Interviewer: What is the target, and where does the binder sit?

Designer: It is the membrane-bound inhibitor of c-type lysozyme from Acinetobacter. The site spans a helix near its C-terminus and neighbouring strands and loops, mixing acidic and hydrophobic side chains. All structures and binding outcomes here are computed predictions, not measurements.

Interviewer: The target sequence is: MKIKLITLTLALSAASLANAHNHEQLISNDYQLFSPEITSKITEHKPVSLDFIASAISTPTQAVLKENLGETKNVVVISDAETWYYGVQITDQANQKCSVSFIFDRENGKLSTSADLVSFHPVECELAVAQKLEKKNN

The starting 70-residue minibinder, our initial lead, is: QRFSLAEIRLVLRQIRQEDLREFRQAIRRRRRENGLDADAPVGPQFLNEDEMEILYEFFPEPFEEFERAQ

Predicted complex (target, then binder):
Amino acid sequence: MKIKLITLTLALSAASLANAHNHEQLISNDYQLFSPEITSKITEHKPVSLDFIASAISTPTQAVLKENLGETKNVVVISDAETWYYGVQITDQANQKCSVSFIFDRENGKLSTSADLVSFHPVECELAVAQKLEKKNN
Amino acid sequence: QRFSLAEIRLVLRQIRQEDLREFRQAIRRRRRENGLDADAPVGPQFLNEDEMEILYEFFPEPFEEFERAQ
């Protein structure tokens, strides 16, 4: 009994510690998308208005992104999904520098024509854009 | 809608990319079953009301944790 209880407690503690560590990684999933290794490669920030970037991500097709933001060399493939990274500086949001990720899922070898998820870093960028998108939909 | 778009985006930032991909695949399967366009974007601003409920059911803990922290 005591040995099994001690073993269960240690197993629960180890699982809880591993869970806490994994939870810290999950809570900072921005780090998975915007690790220092990735963000250090995003060295140019295109000056844009908040309205411009909010509009671009409302219809985030490959064509719209290439036309409005240009081609990017910062492309990462993870589990068959392709992520395009851009740097922008939002001139009417205190000149906030942002990193933007556009995730394109791949099905049957074909890359989606529209980004399936768009994420911003740091969180201030995400909030500003989300608030702008809500105002546009009103 | 239970959460604003900004709040939803904050919660999604806490979820592993692999889990988010699984959610997106579930949404595409449901759209196909219902005769809808599965190739349409599945980002949070594009989800209909039923799909938003699926999002909350898929990730109940992150949304509950967000509410608790407010």

What does Leu10Ile/Val42Tyr do to this binder?

Designer: Predicted binding is greatly reduced. Ile10, in the binder's first helix, still meets target Leu127, and loop residue Tyr42 lies against target Asp116 as valine did. However, the binder shifts, and its Arg13 leaves target Val123. Either new shape may fit less well. The starting design remains the current lead.

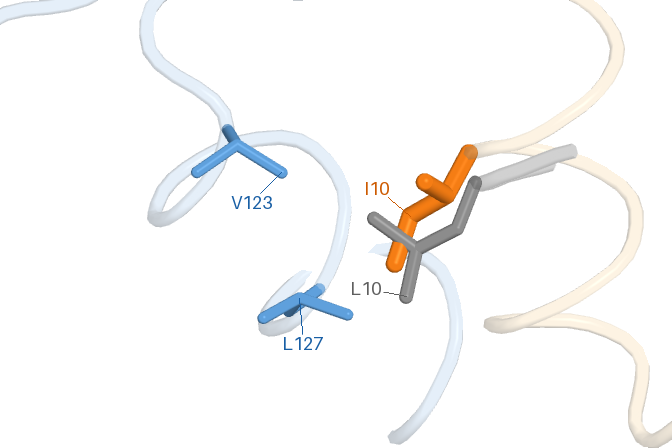
Leu10Ile near target Val123 and Leu127, with the old side chain gray, the new one orange and target residues blue. In every panel, a dashed line is a polar contact in that particular model; some don't hold up in repeat predictions, and the text doesn't count them.

Interviewer: What about Ile15Val/Phe66Leu?

Designer: Predicted binding is improved, and this mutant becomes the current lead. Loop residue 15 already hydrogen-bonds to target Asn29 through its backbone, and with valine the bond runs backbone to backbone. The binder repositions, adding a similar bond from its Arg13 to target Asp30. Position 66, in the fourth helix, has no lasting target contact either way. Closer backbone pairing may help, but neither substitution is tested alone.

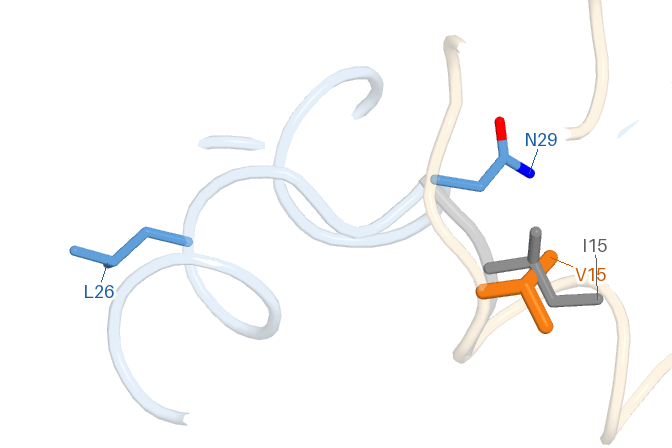
Ile15Val with target Leu26 and Asn29.

Interviewer: How does Ala6Leu/Arg16Tyr fare on that background?

Designer: It sharply reduces predicted binding. Leu6, in the first helix, rests on target Ala130, which alanine only grazed. In the loop, Tyr16 extends arginine's contact with target Ile27 to Leu26 and Ser28. But the binder moves, and its Leu5 loses contacts with target Ala130 and Glu134. The added bulk may displace neighbours.

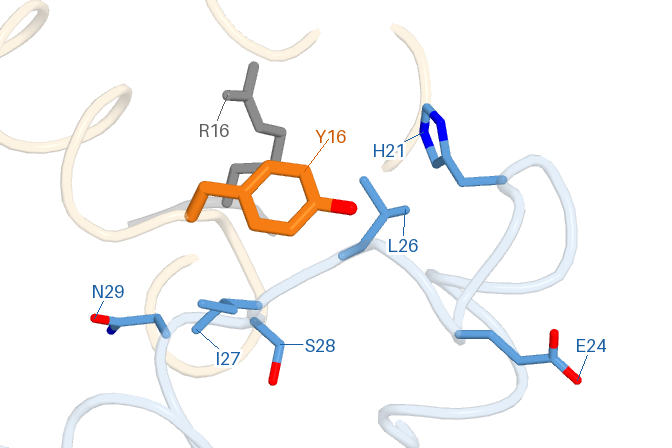
Arg16Tyr beside target Leu26, Ile27 and Ser28.

Interviewer: And Leu5Ile/Gln17Asp?

Designer: Predicted binding is much reduced. Leu5, in the first helix, covers target Ala130, Leu133 and Glu134, whereas isoleucine keeps only Glu134. In the second helix, Asp17 merely brushes target Gln32, where glutamine sat snugly. Both losses could matter, since isoleucine branches nearer the backbone and aspartate has less reach.

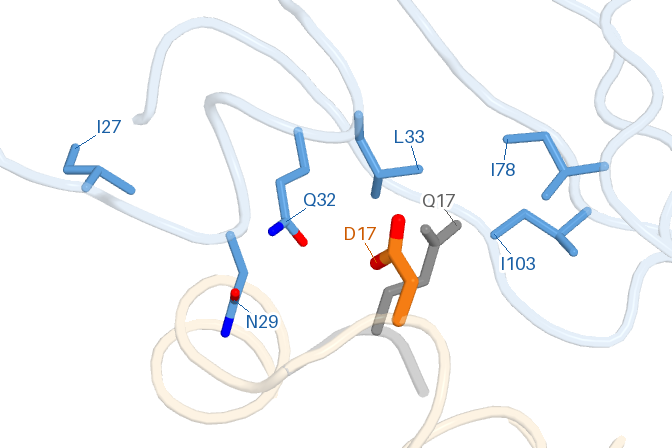
Gln17Asp with target Asn29, Gln32 and Leu33.

Interviewer: What happens with Arg13Ala/Arg32Ile?

Designer: There is a large reduction in predicted binding. Arg13, in the first helix, forms salt bridges with target Asp30 and Glu126, hydrogen-bonds to the Phe120 backbone and lies against Val123. Alanine can do none of this. Ile32, in the second helix, gives up a salt bridge to target Glu107. Removing charge pairs from both helices is a likely cause.

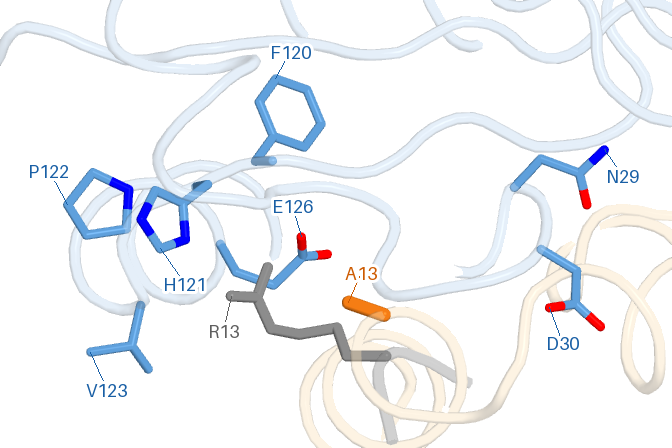
Arg13Ala among target Asp30, Phe120, Val123 and Glu126.

Interviewer: How about Arg13Gln/Glu18Asn?

Designer: Predicted binding is reduced. In a shifted arrangement, Gln13 hydrogen-bonds to target Glu126 and the Phe120 backbone, but being neutral, it forms no salt bridges. Asn18, in the second helix, only skims the target, where glutamate had no stable contact. Glutamine seems to replace just part of what arginine offers.

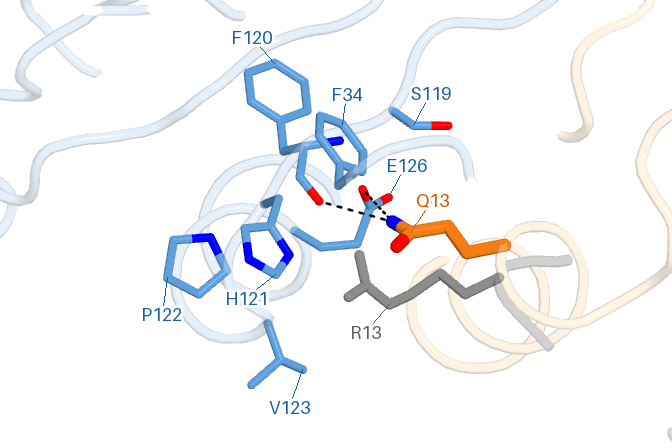
Arg13Gln with target Phe34, Ser119, Phe120 and Glu126.

Interviewer: And Arg13Leu on its own?

Designer: That reduces predicted binding too. Leucine still touches target Asp30 and Glu126, but the salt bridges and hydrogen bonds disappear and the binder moves. This isolated substitution suggests that the acidic patch needs more than a side chain that fills space.

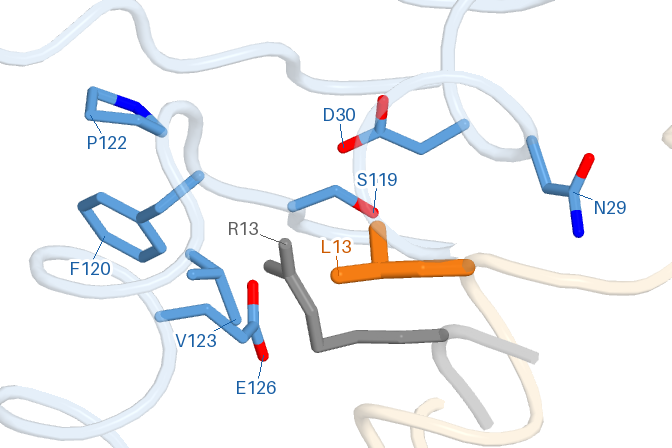
Arg13Leu near target Asp30, Phe120 and Glu126.

Interviewer: What does Phe46Leu do?

Designer: Predicted binding is strongly reduced. Phe46, in a binder loop, spans target Ser58 and Pro60, while leucine reaches only Ser58. The binder also shifts, losing the backbone bond from its Val15 to target Asn29. Aromatic rings stack well against proline, so this one may steady the whole interface.

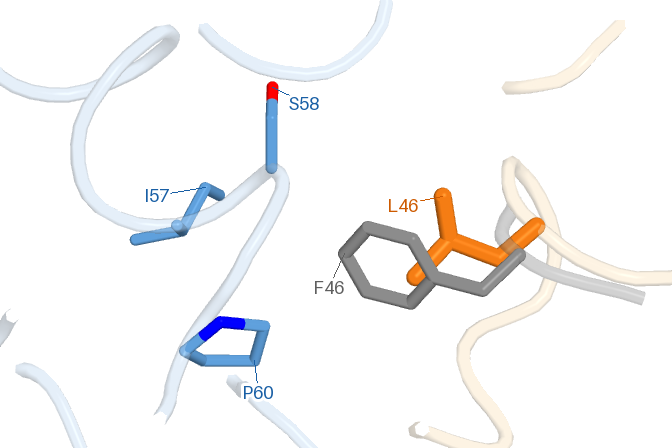
Phe46Leu beside target Ile57, Ser58 and Pro60.

Interviewer: What comes of Leu5Met/Leu10Ala?

Designer: Predicted binding is greatly reduced. In the current lead, both leucines lie along the target helix, Leu5 around target Ala130 and Leu133, and Leu10 on target Leu127. The mutant cannot be placed reliably, so its contacts are unknown. Weakened hydrophobic packing is a plausible explanation.

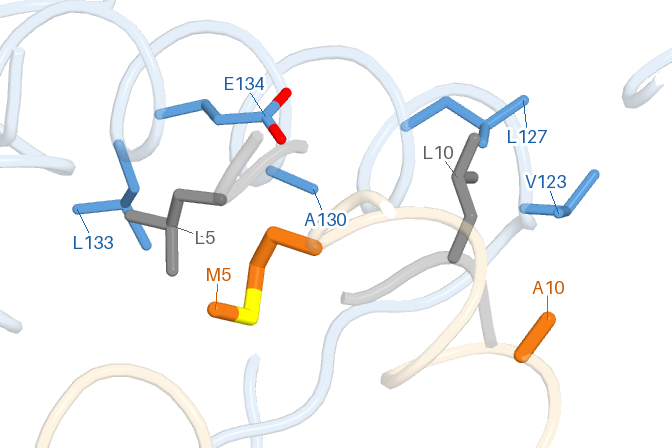
Leu5Met/Leu10Ala with target Leu127, Ala130 and Leu133.

Interviewer: How does Arg21Lys/Arg28Asn compare?

Designer: Its predicted binding is much reduced. Both positions are in the second helix. Lys21 gains a salt bridge to target Asp105, where arginine only grazed target Ser79. Asn28, though, loses arginine's bridges to target Asp105 and Asp116, and the binder shifts. The new charge pair apparently fails to compensate.

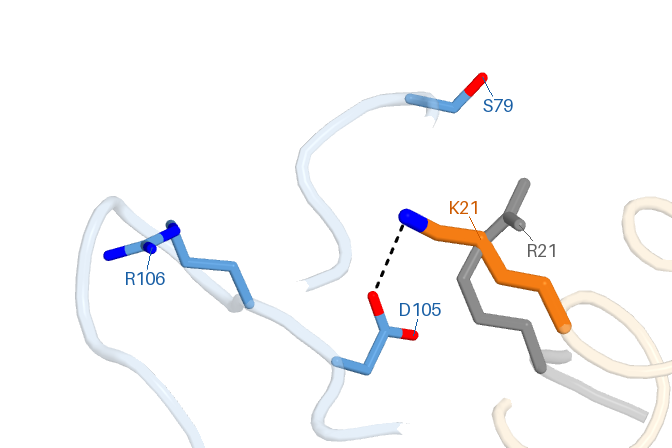
Arg21Lys near target Ser79, Asp105 and Arg106.

Interviewer: And Arg24Lys/Arg28Ala?

Designer: Again, predicted binding is heavily reduced. Lys24, in the second helix, keeps the salt bridge to target Asp105 and adds one to Asp116, but Ala28 reaches neither. This and the previous mutant both point to binder Arg28 as important, though neither isolates it.

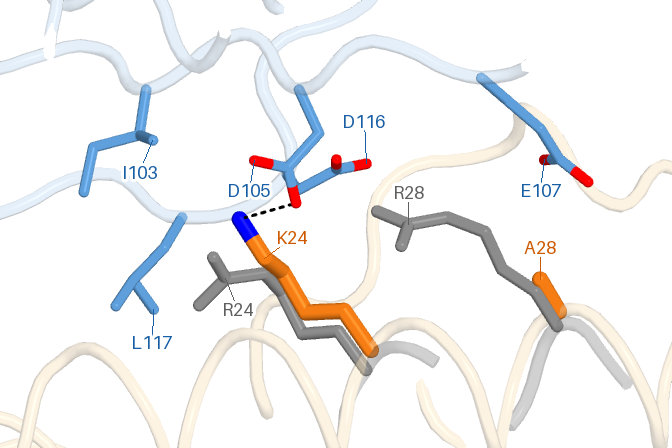
Arg24Lys/Arg28Ala with target Asp105, Glu107 and Asp116.

Interviewer: What is the result for Leu10Asn/Arg32Ile?

Designer: Predicted binding is severely reduced. A polar residue replaces the leucine on target Leu127, and a hydrophobic one replaces the arginine paired with target Glu107. Both look like chemical mismatches, but the mutant's placement is too uncertain to describe new contacts.

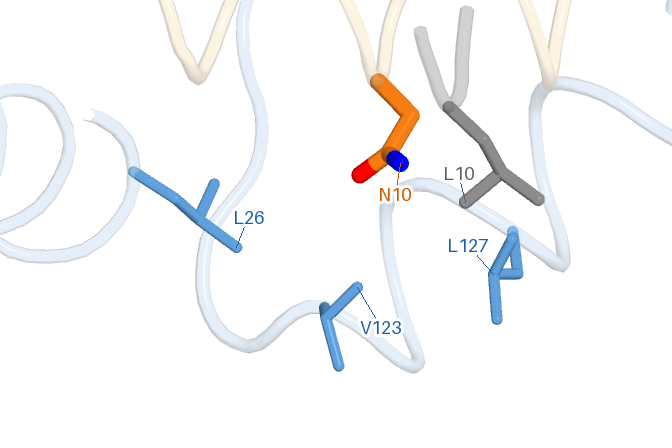
Leu10Asn near target Leu26, Val123 and Leu127.

Interviewer: What about Arg13Leu/Val15His?

Designer: The pair greatly reduces predicted binding. Leu13 retains only packing against target Glu126, His15 loses valine's backbone bond to target Asn29, and the binder moves. The drop exceeds that of Arg13Leu alone, suggesting that histidine adds a cost, perhaps by disturbing the loop.

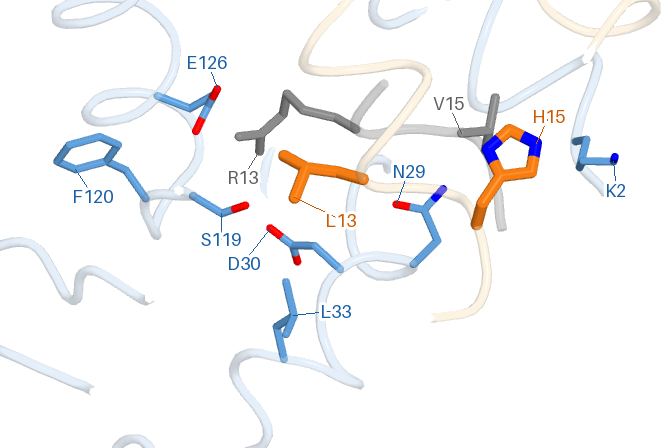
Arg13Leu/Val15His with target Asn29, Asp30 and Glu126.

Interviewer: How does Ser4Glu/Arg24Tyr turn out?

Designer: Predicted binding is sharply reduced. Ser4, just before the first helix, lightly touches target Glu134. Glutamate makes no lasting contact, possibly because like charges repel. Tyr24 stays against target Asp116 but loses the salt bridge to Asp105. The shifted binder's Arg21 takes up that bridge, apparently without making up the loss.

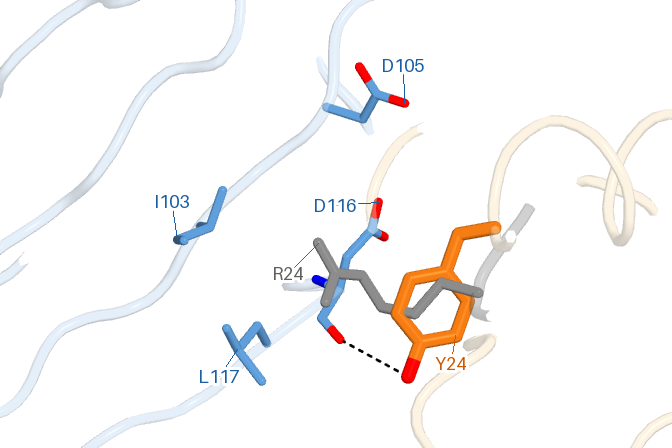
Arg24Tyr beside target Asp105, Asp116 and Leu117.

Interviewer: And Leu10Gln/Arg16Gln?

Designer: Here predicted binding is strongly reduced. Gln10 hardly reaches target Leu127, and Gln16 loses arginine's contact with target Ile27. That fits a preference for leucine at binder position 10, although each replacement so far comes with another substitution.

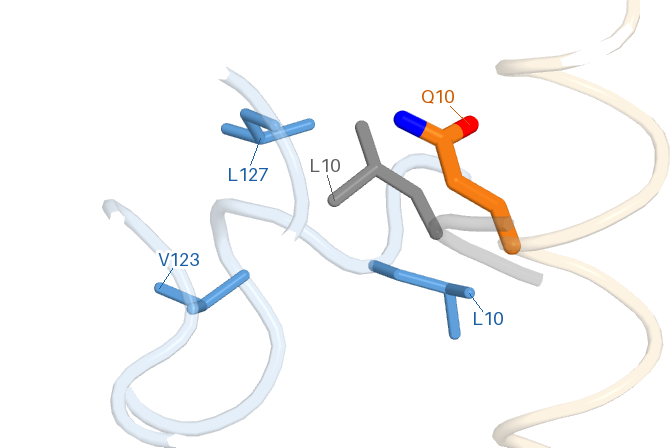
Leu10Gln near target Val123 and Leu127.

Interviewer: What does Arg9Gln/Gly43Gln do?

Designer: It improves predicted binding and becomes the current lead. Gln9, in the first helix, gives up the salt bridge to target Glu126 and contact with Ala130, but still touches Glu126 and bonds to the Val118 backbone. In the binder loop, Gly43 offered only a backbone bond to target Asp116. Gln43 instead hydrogen-bonds to the backbones of target Ile57, Leu117 and Val118. The binder shifts and its Arg13 lets go of target Asp30. The new network may outweigh these losses, though the substitutions' effects cannot be separated.

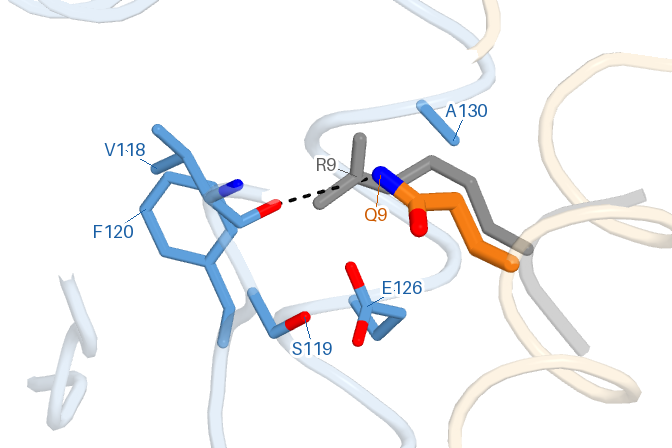
Arg9Gln with target Val118, Glu126 and Ala130.

Interviewer: How about Leu20Lys?

Designer: Predicted binding is improved, so the current lead now carries Lys20. This second-helix position rests on target Leu117 before and after, which lysine's long hydrocarbon stem allows. Binder Arg13 gains contact with target Val123, while binder Gln17 loses target Leu33. These small differences do not clearly explain the gain.

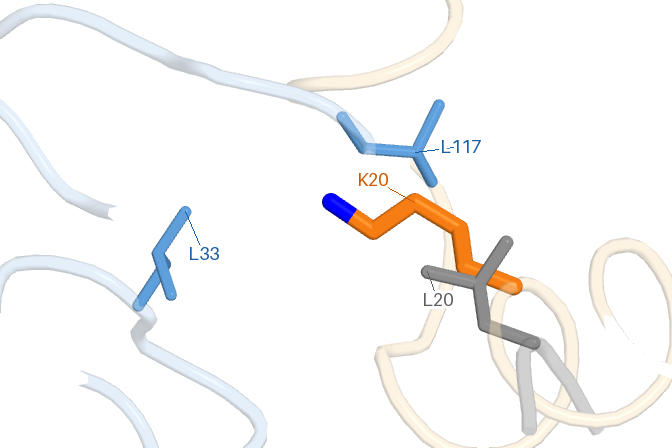
Leu20Lys beside target Leu33 and Leu117.

Interviewer: What happens with Gln9Met/Lys20Gln?

Designer: Predicted binding is much reduced. Met9 keeps contact with target Glu126 and adds Ala130, and Gln20 still lies on target Leu117. However, binder Gln43 loses its hydrogen bond to the backbone of that leucine. This loss, or the removal of positive charge near an acidic site, may be responsible.

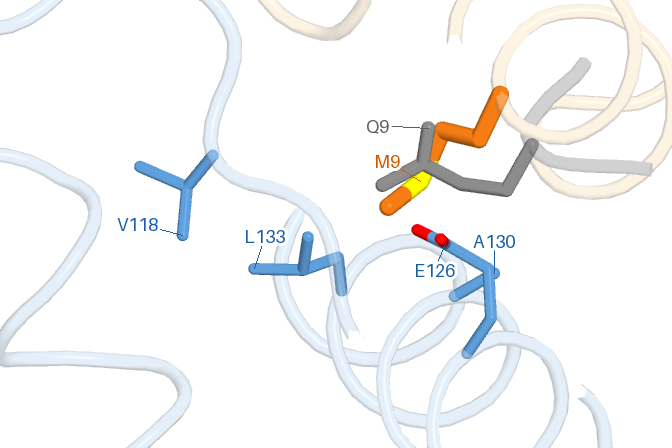
Gln9Met with target Val118, Glu126, Ala130 and Leu133.

Interviewer: And Glu18Asp/Gln25Met?

Designer: Predicted binding is essentially unchanged, and the current lead stays. Both second-helix positions previously made only glancing contact. Asp18 now hydrogen-bonds to target Ser79 but sits near the like charge of target Asp30, while Met25 settles against target Asp105. Gains and repulsion may cancel.

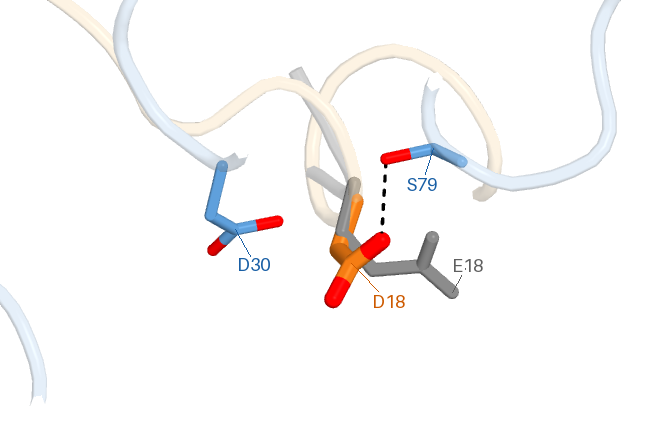
Glu18Asp near target Asp30 and Ser79.

Interviewer: Which design is best overall?

Designer: The one carrying Arg9Gln/Ile15Val/Leu20Lys/Gly43Gln/Phe66Leu. Its predicted binding is greatly improved over the start, and its interface is modelled with confidence.

Its sequence is: QRFSLAEIQLVLRQVRQEDKREFRQAIRRRRRENGLDADAPVQPQFLNEDEMEILYEFFPEPFEELERAQ

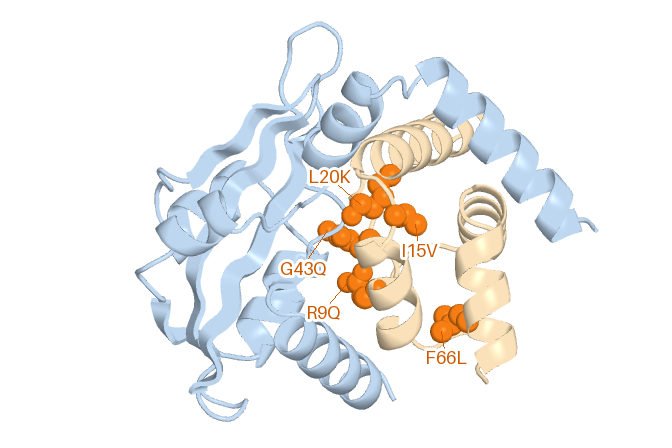
The final complex, with the target pale blue, the binder pale orange and side chains that differ from the start as orange spheres.

Interviewer: So what does this target want from a binder?

Designer: Along the target helix, the predictions favor leucines at binder positions 5 and 10, against target Ala130, Leu133 and Leu127. They also favor Arg13, which pairs with target Glu126 and bonds to the Phe120 backbone. On the second helix, they favor Arg24, Arg28 and Arg32 facing target Asp105, Asp116 and Glu107, with Lys20 over target Leu117.

In the binder's loops, they favor aromatic Phe46 near target Ser58, and Gln43, whose amide can bond to the target's backbone. Gln43 is supported only together with Gln9, as Val15 is with Leu66. The clearest evidence is for Arg13, Lys20 and Phe46, where single substitutions isolate the effect.

The predictions argue against stripping the charge from those interface arginines, shrinking the aromatic ring, or making the leucines smaller, polar or differently branched. They also discourage adding bulk just to gain a local contact, since such gains can come with losses elsewhere in the interface.